Computed Variants of a Minibinder against Gamma-Glutamylcyclotransferase

The target is gamma-glutamylcyclotransferase from Dothideomycetes, and the chain shown may be one domain of it.

Target sequence: MALTQAPFSTPTIYFGYGSNLWLHQMSLRCPTSTYLGVARLSHYTWLINDRGYANVVKNAPDSESYSDQVYGLVYSLLLEDEKRLDRNEGVPDAYTRELVTCELWPSDTHSKVNTSSPPAETRSMLVYIDQNRTTPDQPKDEYVYRMNQGIRDAVERGVPEEYVRDVMRKFIPQKDE

Starting minibinder sequence: QEEFDLDEFVASAEEFVENAEMDEEGEKEAQEFIKRLFENRDKVPSEKFEELLLQLAAFVPDP

Modelled complex:
């Protein structure tokens, strides 16, 4: 009798750039996720779209945009948490699953990375992208709160303050409370 | 703590439920939760703000 061994689960590497920068929110959505570090997604523009939530839009080679880079936090997901996240992100109607190459500064201790140094590696990561709603608009009021929590967590881990000031603050006003 | 426009947040969650592919049980649970929040929105204590916000955010896609 031969036994067939079940395939091992391979964690998915997920790049979060919106409210999942808020570690508390991420821990509730994906309780078995593990923080891996800070990443940079090049040739995309971060914006709030006409749903009032975050998106990233791929830049054409000669486009004019206020940015060409998106910074975010990286998590490993086990299968059940990946399924939860797909549902939470409204796949496929609100966002779609995309595999995109990102540059990674790893951190296993939540210590602040130094993005002024070259990234340690590149990796294909799961990124949720809305391919249909790419026009900039104002954030929902509740999203401003969640984004500000996420921005605080992201800056503490090394997402550049210049990125927050020059890109995210075009849309997300800082709240001092 | 800040207070936010709960009515706008609830409306966004209702729109998500209407447009999302949920199973029948999940849709029922989401709509019942939204209804209870709406009926009691004036009674939300400030110390529960983040908990309520995160429960509502489960109905709103955002990465």
């Amino acid at each position: 009798m031969a036994l067939t061994q079940a395939p091992f689960s391979t964690p998915t590497i997920y790049f979060g750039y919106g409210s999942n920068l808020w570690l508390h929110q991420m821990s509730l959505r994906c309780p078995t996720s593990t923080y891996l570090g800070v990443a940079r997604l090049s040739h995309y523009t971060w914006l709030i779209n006409d749903r009032g939530y975050a998106n990233v839009v791929k830049n054409a080679p000669d486009s004019e945009s206020y940015s060409d880079q998106v910074y975010g936090l990286v998590y490993s997901l086990l299968l059940e948490d990946e399924k939860r996240l797909d549902r939470n992100e409204g796949v496929p109607d609100a966002y779609t699953r995309e595999l995109v190459t990102c540059e990674l500064w790893p951190s296993d201790t939540h210590s602040k990375v130094n993005t002024s140094s070259p990234p340690a590696e590149t990796r294909s990561m799961l990124v949720y992208i809305d391919q249909n709603r790419t026009t900039p608009d104002q954030p929902k009021d509740e999203y401003v709160y969640r984004m500000n929590q996420g921005i605080r967590d992201a800056v503490e881990r090394g997402v550049p303050e210049e990125y927050v000031r020059d890109v995210m603050r075009k849309f997300i006003p800082q709240k001092d409370e | 703590q800040e207070e936010f426009d709960l009515d706008e947040f609830v409306a966004s969650a209702e729109e998500f439920v209407e447009n999302a592919e949920m199973d029948e049980e999940g849709e029922k649970e989401a709509q019942e939760f939204i209804k209870r929040l709406f009926e009691n929105r004036d009674k939300v204590p400030s110390e529960k703000f983040e908990e309520l916000l995160l429960q509502l955010a489960a109905f709103v896609p955002d990465p």

The structures and the binding outcomes alike are computed from modelled complexes of the two chains, not measured.

1. The first variant carries the mutation L53->A in helix 3 of the binder. In the template, here the starting design, L53 lies against three residues of a target helix, E142, Y145 and R146. The mutation is disfavored by the calculation, and L53 is kept. No reliable placement of the variant on the target emerges, so there are no new contacts to compare. The likely reason is lost hydrophobic bulk: alanine offers far less surface than leucine to Y145 and its neighbors.

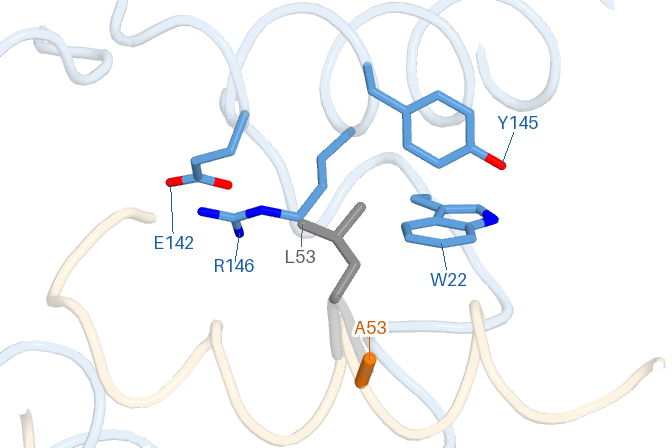
Close-up of L53->A, with the old side chain in gray, the new one in orange and target residues W22, E142, Y145 and R146 in blue. In every panel, a dashed line is a polar contact in that particular model; the text follows the consensus of the predictions, so the two can differ.

2. The next variant tests F9->L in helix 1 of the binder, again on the starting design. F9 touches the target at one residue only, E142. Predicted binding is reduced, and the template stays as it is. As with the previous variant, the model gives no dependable pose, so the fate of the E142 contact cannot be read. Leucine is still hydrophobic but is smaller and lacks the aromatic ring, which may matter here, although a single contact is thin evidence for any explanation.

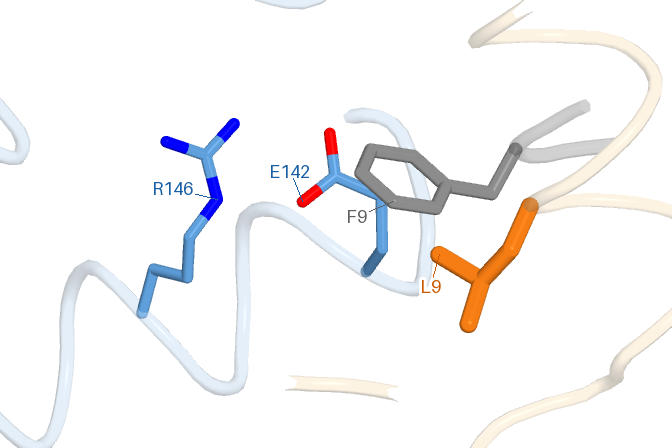
Close-up of F9->L, with the variant laid onto the earlier design's pose and target residues E142 and R146 drawn.

3. L54->F changes the neighbor of L53 in helix 3. In the template, L54 sits against W22, Q25 and L28 of the target, a largely hydrophobic patch. The calculation disfavors this mutation too, and L54 remains. The variant has no trustworthy modelled position. Since phenylalanine keeps the hydrophobic character and adds size, the inference is that this patch suits the smaller leucine better than a bulky ring.

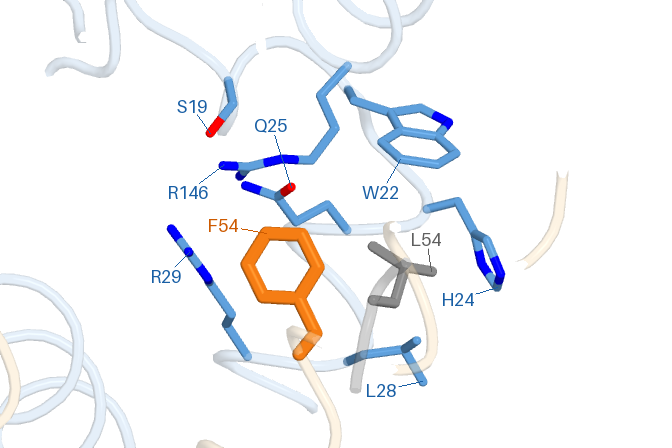
Close-up of L54->F, with the variant laid onto the earlier design's pose and target residues including W22, Q25, L28 and R29 drawn.

4. Q55->R lies one position further along helix 3. Q55 has no steady contact with the target, so the mutation exchanges a neutral polar side chain for a positively charged one away from the modelled contacts. It is strongly favored by the calculation, and R55 enters the template. R55 itself makes no steady target contact either. The changes appear elsewhere: binder M22 now rests on target R87, binder E27 forms a salt bridge with target R51, and binder Q31 hydrogen-bonds to target Y53, while F4 and F9 both lose their contact with E142. These shifts accompany the gain, but the contacts do not show how R55 would cause them.

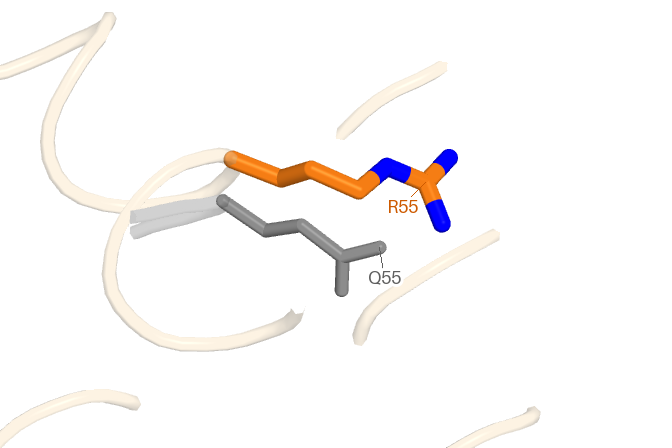
Close-up of Q55->R, where no target residue is close enough to be drawn.

5. D62->L falls in the binder's C-terminal loop. D62 is heavily engaged in the template: it hydrogen-bonds to target S19, forms salt bridges with target R29 and R146, lies against target Y53 and Y143, and uses its backbone to hydrogen-bond to R29 and E89. Predicted binding is greatly reduced, and D62 is retained. The binder shifts on the target. L62 keeps a backbone hydrogen bond to R29, gains one between backbones with N88, and touches R146, but the contacts of M22, E27 and Q31 described above all disappear. A plausible reason is that leucine, being nonpolar, can replace neither the salt bridges nor the side-chain hydrogen bond.

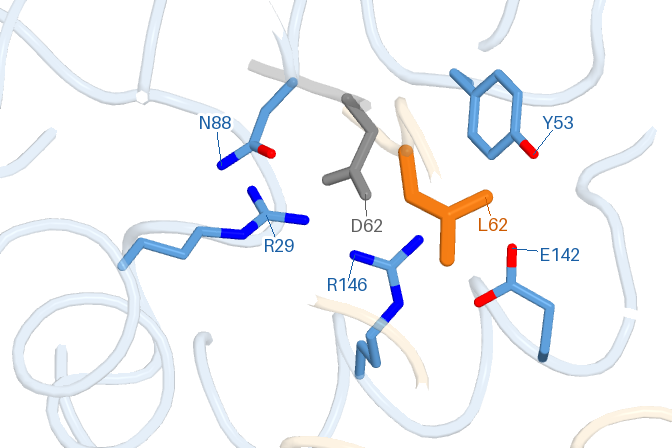
Close-up of D62->L, with the old binder laid onto the new pose and target residues R29, Y53, N88, E142 and R146 drawn.

6. Q31->Y is in helix 2 of the binder. Q31 hydrogen-bonds to Y53, which lies in a strand of the target. Predicted binding is essentially unchanged, and the template keeps Q31. Y31 gives up the hydrogen bond and instead lies against target K140, while binder E50 gains a contact with target Y145. The new contacts may offset the lost one, which would suggest that this position does not depend on the hydrogen bond to Y53.

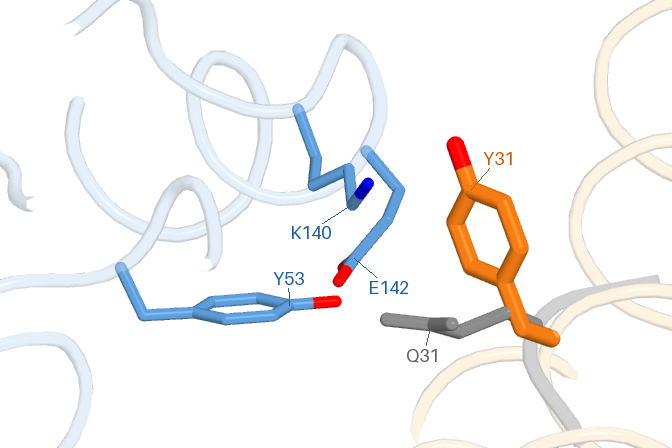
Close-up of Q31->Y, with target residues Y53, K140 and E142 drawn.

7. M22->Y concerns the loop between helices 1 and 2, where M22 rests on target R87. The mutation is favored by the calculation, and Y22 joins R55 in the template. The contact list barely registers the change, since Y22 touches the same R87. One likely contribution is the aromatic ring, which can interact favorably with a positively charged arginine in a way that methionine cannot.

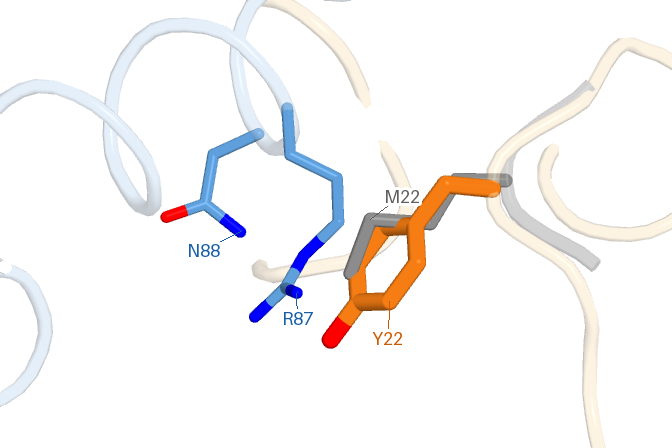
Close-up of M22->Y, with target residues R87 and N88 drawn.

8. R41->Q removes a positive charge from helix 2. In the template, R41 lies against target Y145 and forms a salt bridge with target E177. Predicted binding falls sharply, and R41 stays. Q41 has no steady contact with the target, and the loss spreads: Y22 leaves R87, E27 loses its salt bridge with R51, and Q31 loses its hydrogen bond to Y53. In their place, binder F16 touches E142, and the backbone of binder E21 hydrogen-bonds to R51 and Y53. Glutamine is polar but uncharged, so it cannot form the salt bridge with E177, yet whether that loss alone drives the wider rearrangement is not clear from the contacts.

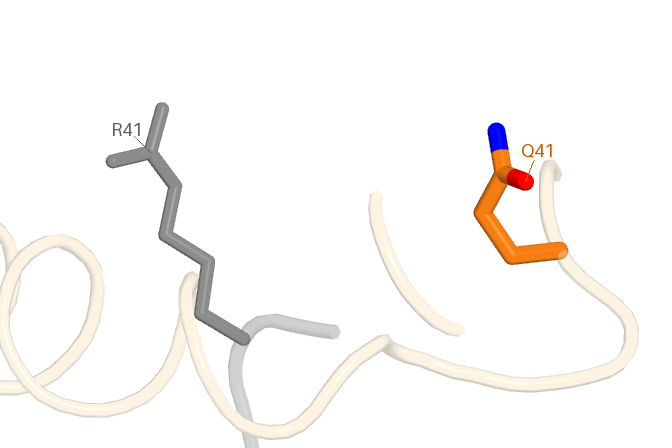
Close-up of R41->Q, with the old binder laid onto the new pose and no target residue close enough to be drawn.

9. D62->S returns to the C-terminal loop. The aspartate's contacts are those given for D62->L, including its salt bridges with target R29 and R146. This time the mutation is favored by the calculation, and S62 replaces D62 in the template. S62 gives up both salt bridges but hydrogen-bonds to R146, still lies against Y53 and Y143, and hydrogen-bonds to S19 and E89 through its backbone. Next to it, P63 exchanges backbone hydrogen bonds to Y14 and N20 for one between backbones with S19. The inference is that a small polar side chain suits this crowded spot, and that the negative charge is not required.

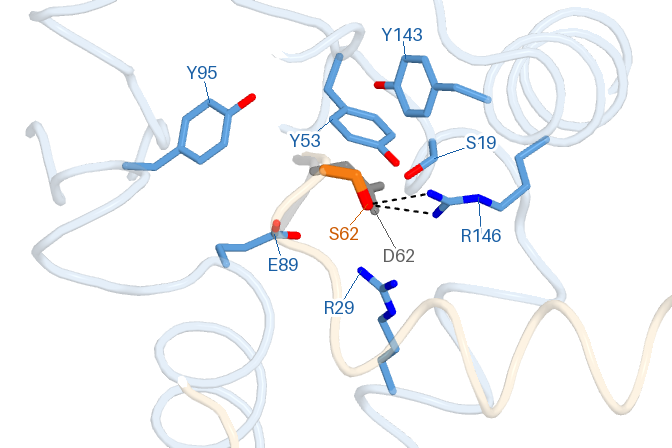
Close-up of D62->S, with target residues including S19, R29, Y53, E89, Y143 and R146 drawn.

10. S62->N keeps the position polar and uncharged but enlarges the side chain. S62 has the contacts just described, with S19, E89, Y53, Y143 and R146 of the target. Predicted binding is reduced, and S62 is kept. The contacts are nearly the same: N62 hydrogen-bonds to S19 and R146, lies against Y53 and Y143, and keeps its backbone hydrogen bond to E89. With so little lost, size is the likeliest difference, since asparagine is close in size to the aspartate that serine improves upon.

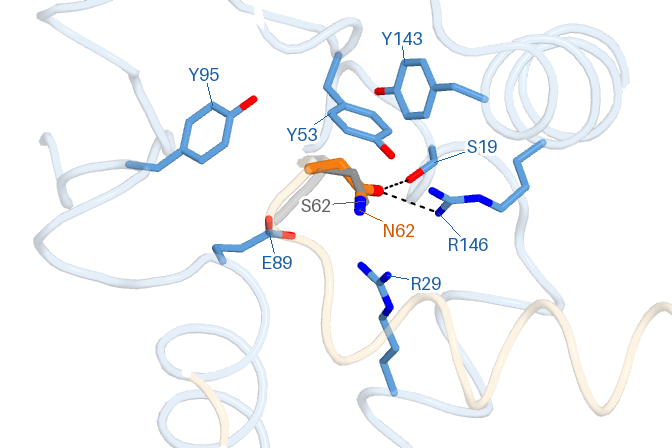
Close-up of S62->N, with target residues including S19, R29, Y53, E89, Y143 and R146 drawn.

11. Y22->F removes only the hydroxyl group from the tyrosine that rests on target R87. Predicted binding is about the same, and Y22 stays in the template. F22 keeps the contact with R87. This fits the view that the aromatic ring matters more here than the hydroxyl.

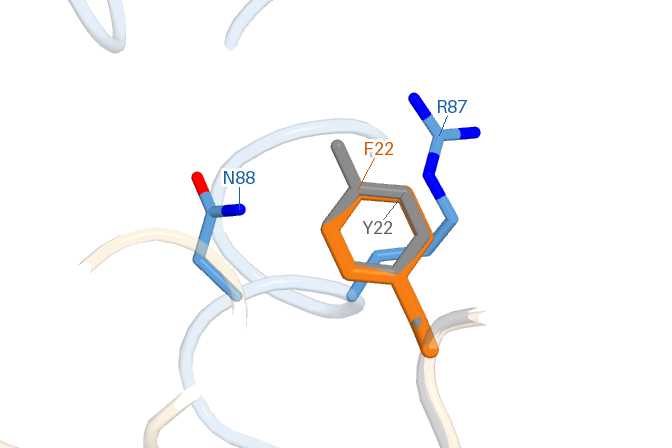
Close-up of Y22->F, with target residues R87 and N88 drawn.

12. A58->T is near the end of helix 3, where the backbone of A58 hydrogen-bonds to target N88. The calculation sees no meaningful difference, and A58 remains. T58 makes the same backbone hydrogen bond. Because that bond does not come from the side chain, it is unsurprising that a modest change in side-chain size and polarity is tolerated.

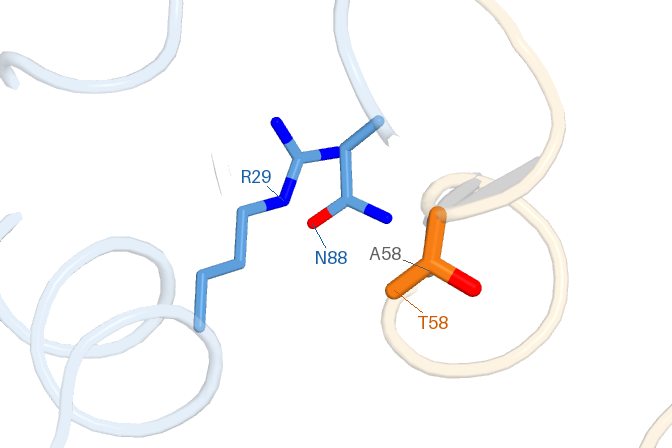
Close-up of A58->T, with target residues R29 and N88 drawn.

13. Q31->M revisits the helix 2 position that hydrogen-bonds to target Y53, now with a flexible, hydrophobic side chain. Predicted binding again stays level, and Q31 is retained. M31 loses the hydrogen bond and lies against K140, as Y31 does. Polar, aromatic and aliphatic side chains are thus all predicted to serve about equally well here.

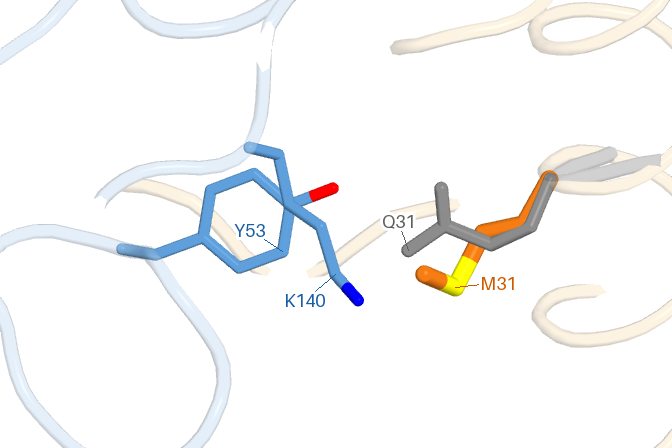
Close-up of Q31->M, with target residues Y53 and K140 drawn.

14. E50->D shortens an acidic side chain in helix 3. E50 touches W22 and Y145 of the target and hydrogen-bonds to Y145. The mutation is neither favored nor disfavored, and E50 stays. D50 reproduces all of these contacts. The shared negative charge and polarity probably account for the similar result, with the difference in length mattering little.

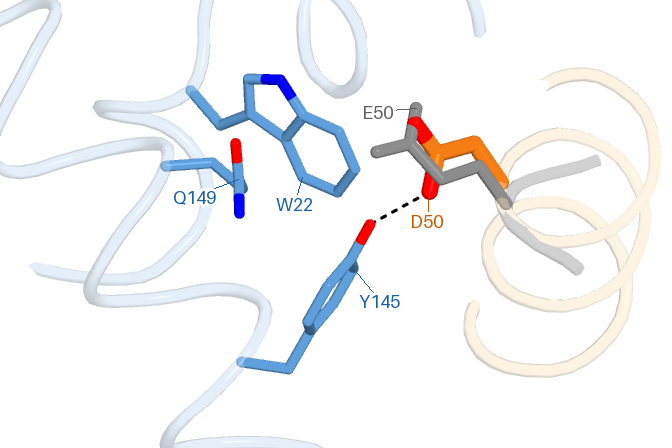
Close-up of E50->D, with target residues W22, Y145 and Q149 drawn.

15. F49->Y adds a hydroxyl group to a helix 3 residue that lies against target Y145. Predicted binding is unchanged within the resolution of the calculation, and F49 is kept. The contacts do move: Y49 only grazes Y145, R41 no longer lies against Y145, and F38 trades E142 and Y145 for D141. Why these losses carry no predicted cost is not explained by the contacts.

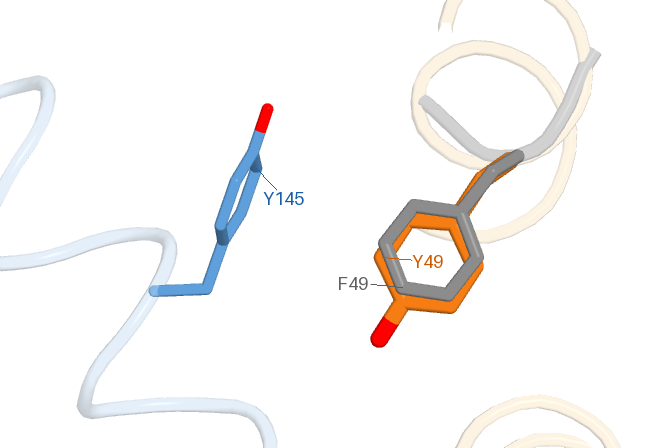
Close-up of F49->Y, with target residue Y145 drawn.

16. E27->M replaces the helix 2 glutamate that forms a salt bridge with target R51. The outcome is a near tie, and E27 remains. M27 cannot form a salt bridge and makes only marginal contact with R51. The likely reading is that this charge pairing is compatible with binding but adds little to the prediction.

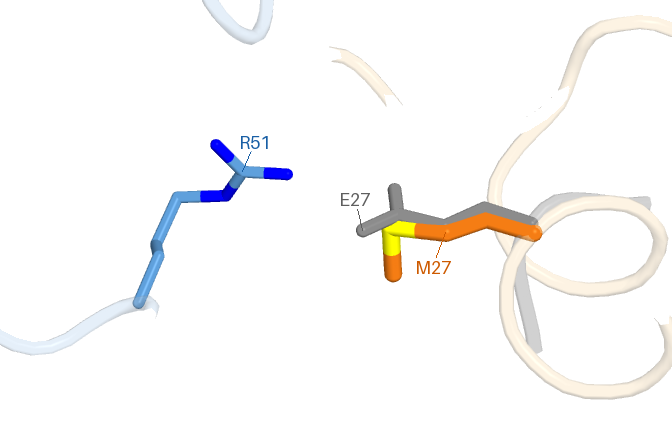
Close-up of E27->M, with target residue R51 drawn.

17. P63->N alters the last residue of the binder. P63 lies against Y17, E89, Y95 and Y128 of the target, and its backbone hydrogen-bonds to S19 and Y143. Predicted binding is about equal, and P63 stays. N63 is well connected: its side chain hydrogen-bonds to the backbone of A54 and Y128, it also hydrogen-bonds to Y17 and Y95 while lying against both, and its backbone bonds to G18, S19, N20 and E89. Meanwhile the backbone of S62 exchanges S19 for Y143. The added polar contacts may be offset by the loss of proline's contacts with E89 and Y128.

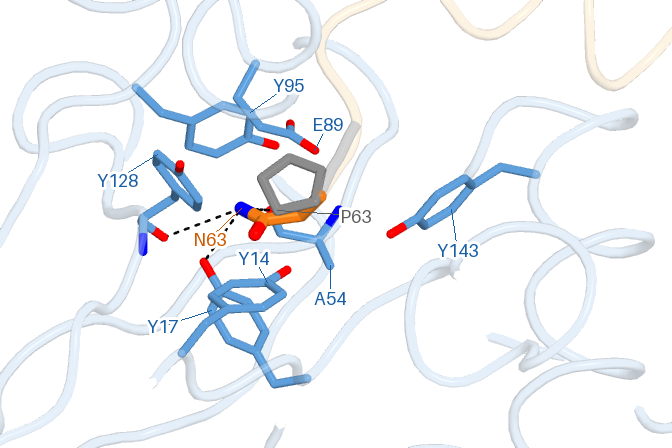
Close-up of P63->N, with target residues including Y17, A54, E89, Y95, Y128 and Y143 drawn.

18. R41->F puts a large aromatic side chain where R41 touches target Y145 and E177 and forms a salt bridge with E177. Predicted binding is unchanged, and R41 is kept. F41 makes no steady contact with the target. Since Q41 also loses the salt bridge but fares much worse, in a template that still carries D62, the missing charge pair cannot by itself explain both results, and the contacts do not settle the matter.

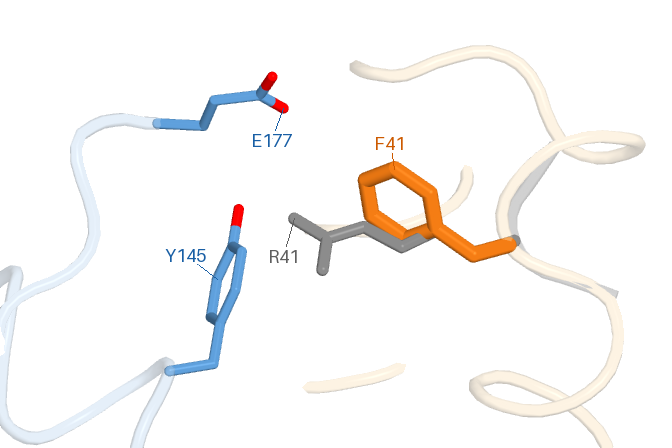
Close-up of R41->F, with target residues Y145 and E177 drawn.

The best design overall is therefore the template carrying Q55->R, M22->Y and D62->S, and its predicted binding is greatly improved over that of the starting design.

Final minibinder sequence: QEEFDLDEFVASAEEFVENAEYDEEGEKEAQEFIKRLFENRDKVPSEKFEELLLRLAAFVPSP

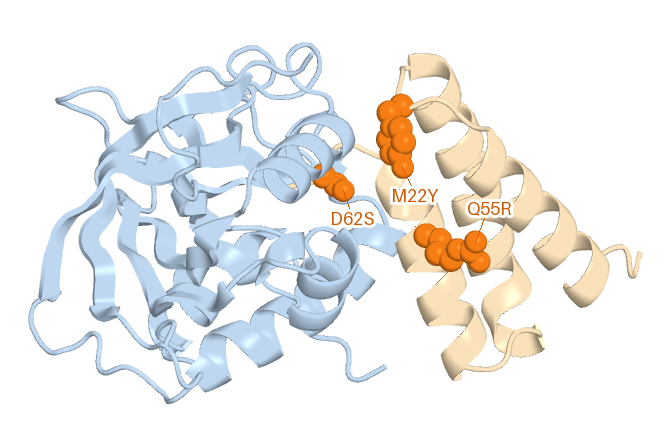
The whole final complex, with the target in pale blue, the binder in pale orange and the side chains that differ from the start as orange spheres.

Taken together, the predictions favor a binder that presents well-sized hydrophobic side chains from helix 3 and a compact, polar C-terminal loop. At position 53, leucine is preferred to alanine, consistent with a need for hydrophobic bulk against target Y145 and R146. At position 54, leucine is preferred to phenylalanine, so the patch formed by target W22, Q25 and L28 seems to want a hydrophobic side chain of moderate size. Both lessons come from the starting design alone. F9 is preferred to leucine there as well, but its contact with E142 is absent from the stronger designs, so that contact should not be treated as essential.

Position 62 is the most sensitive loop site tested. The predictions favor serine over aspartate and asparagine, and leucine fares very poorly against aspartate. A small polar residue near target S19, Y53, Y143 and R146 is the safest choice, while a large nonpolar one is best avoided. Facing target R87, position 22 favors an aromatic residue over methionine, with tyrosine and phenylalanine about equal.

Other sites are more permissive. Position 31 accepts glutamine, tyrosine or methionine; position 27 does not need its salt bridge with R51; and conservative changes at 49, 50 and 58 make little difference, as does asparagine at 63. Position 41 calls for caution: arginine and phenylalanine are both acceptable in the final template, but glutamine is strongly disfavored in an earlier one. Finally, arginine at position 55 brings a large predicted gain without touching the target, a reminder that residues outside the visible contacts can matter even when the model does not show why.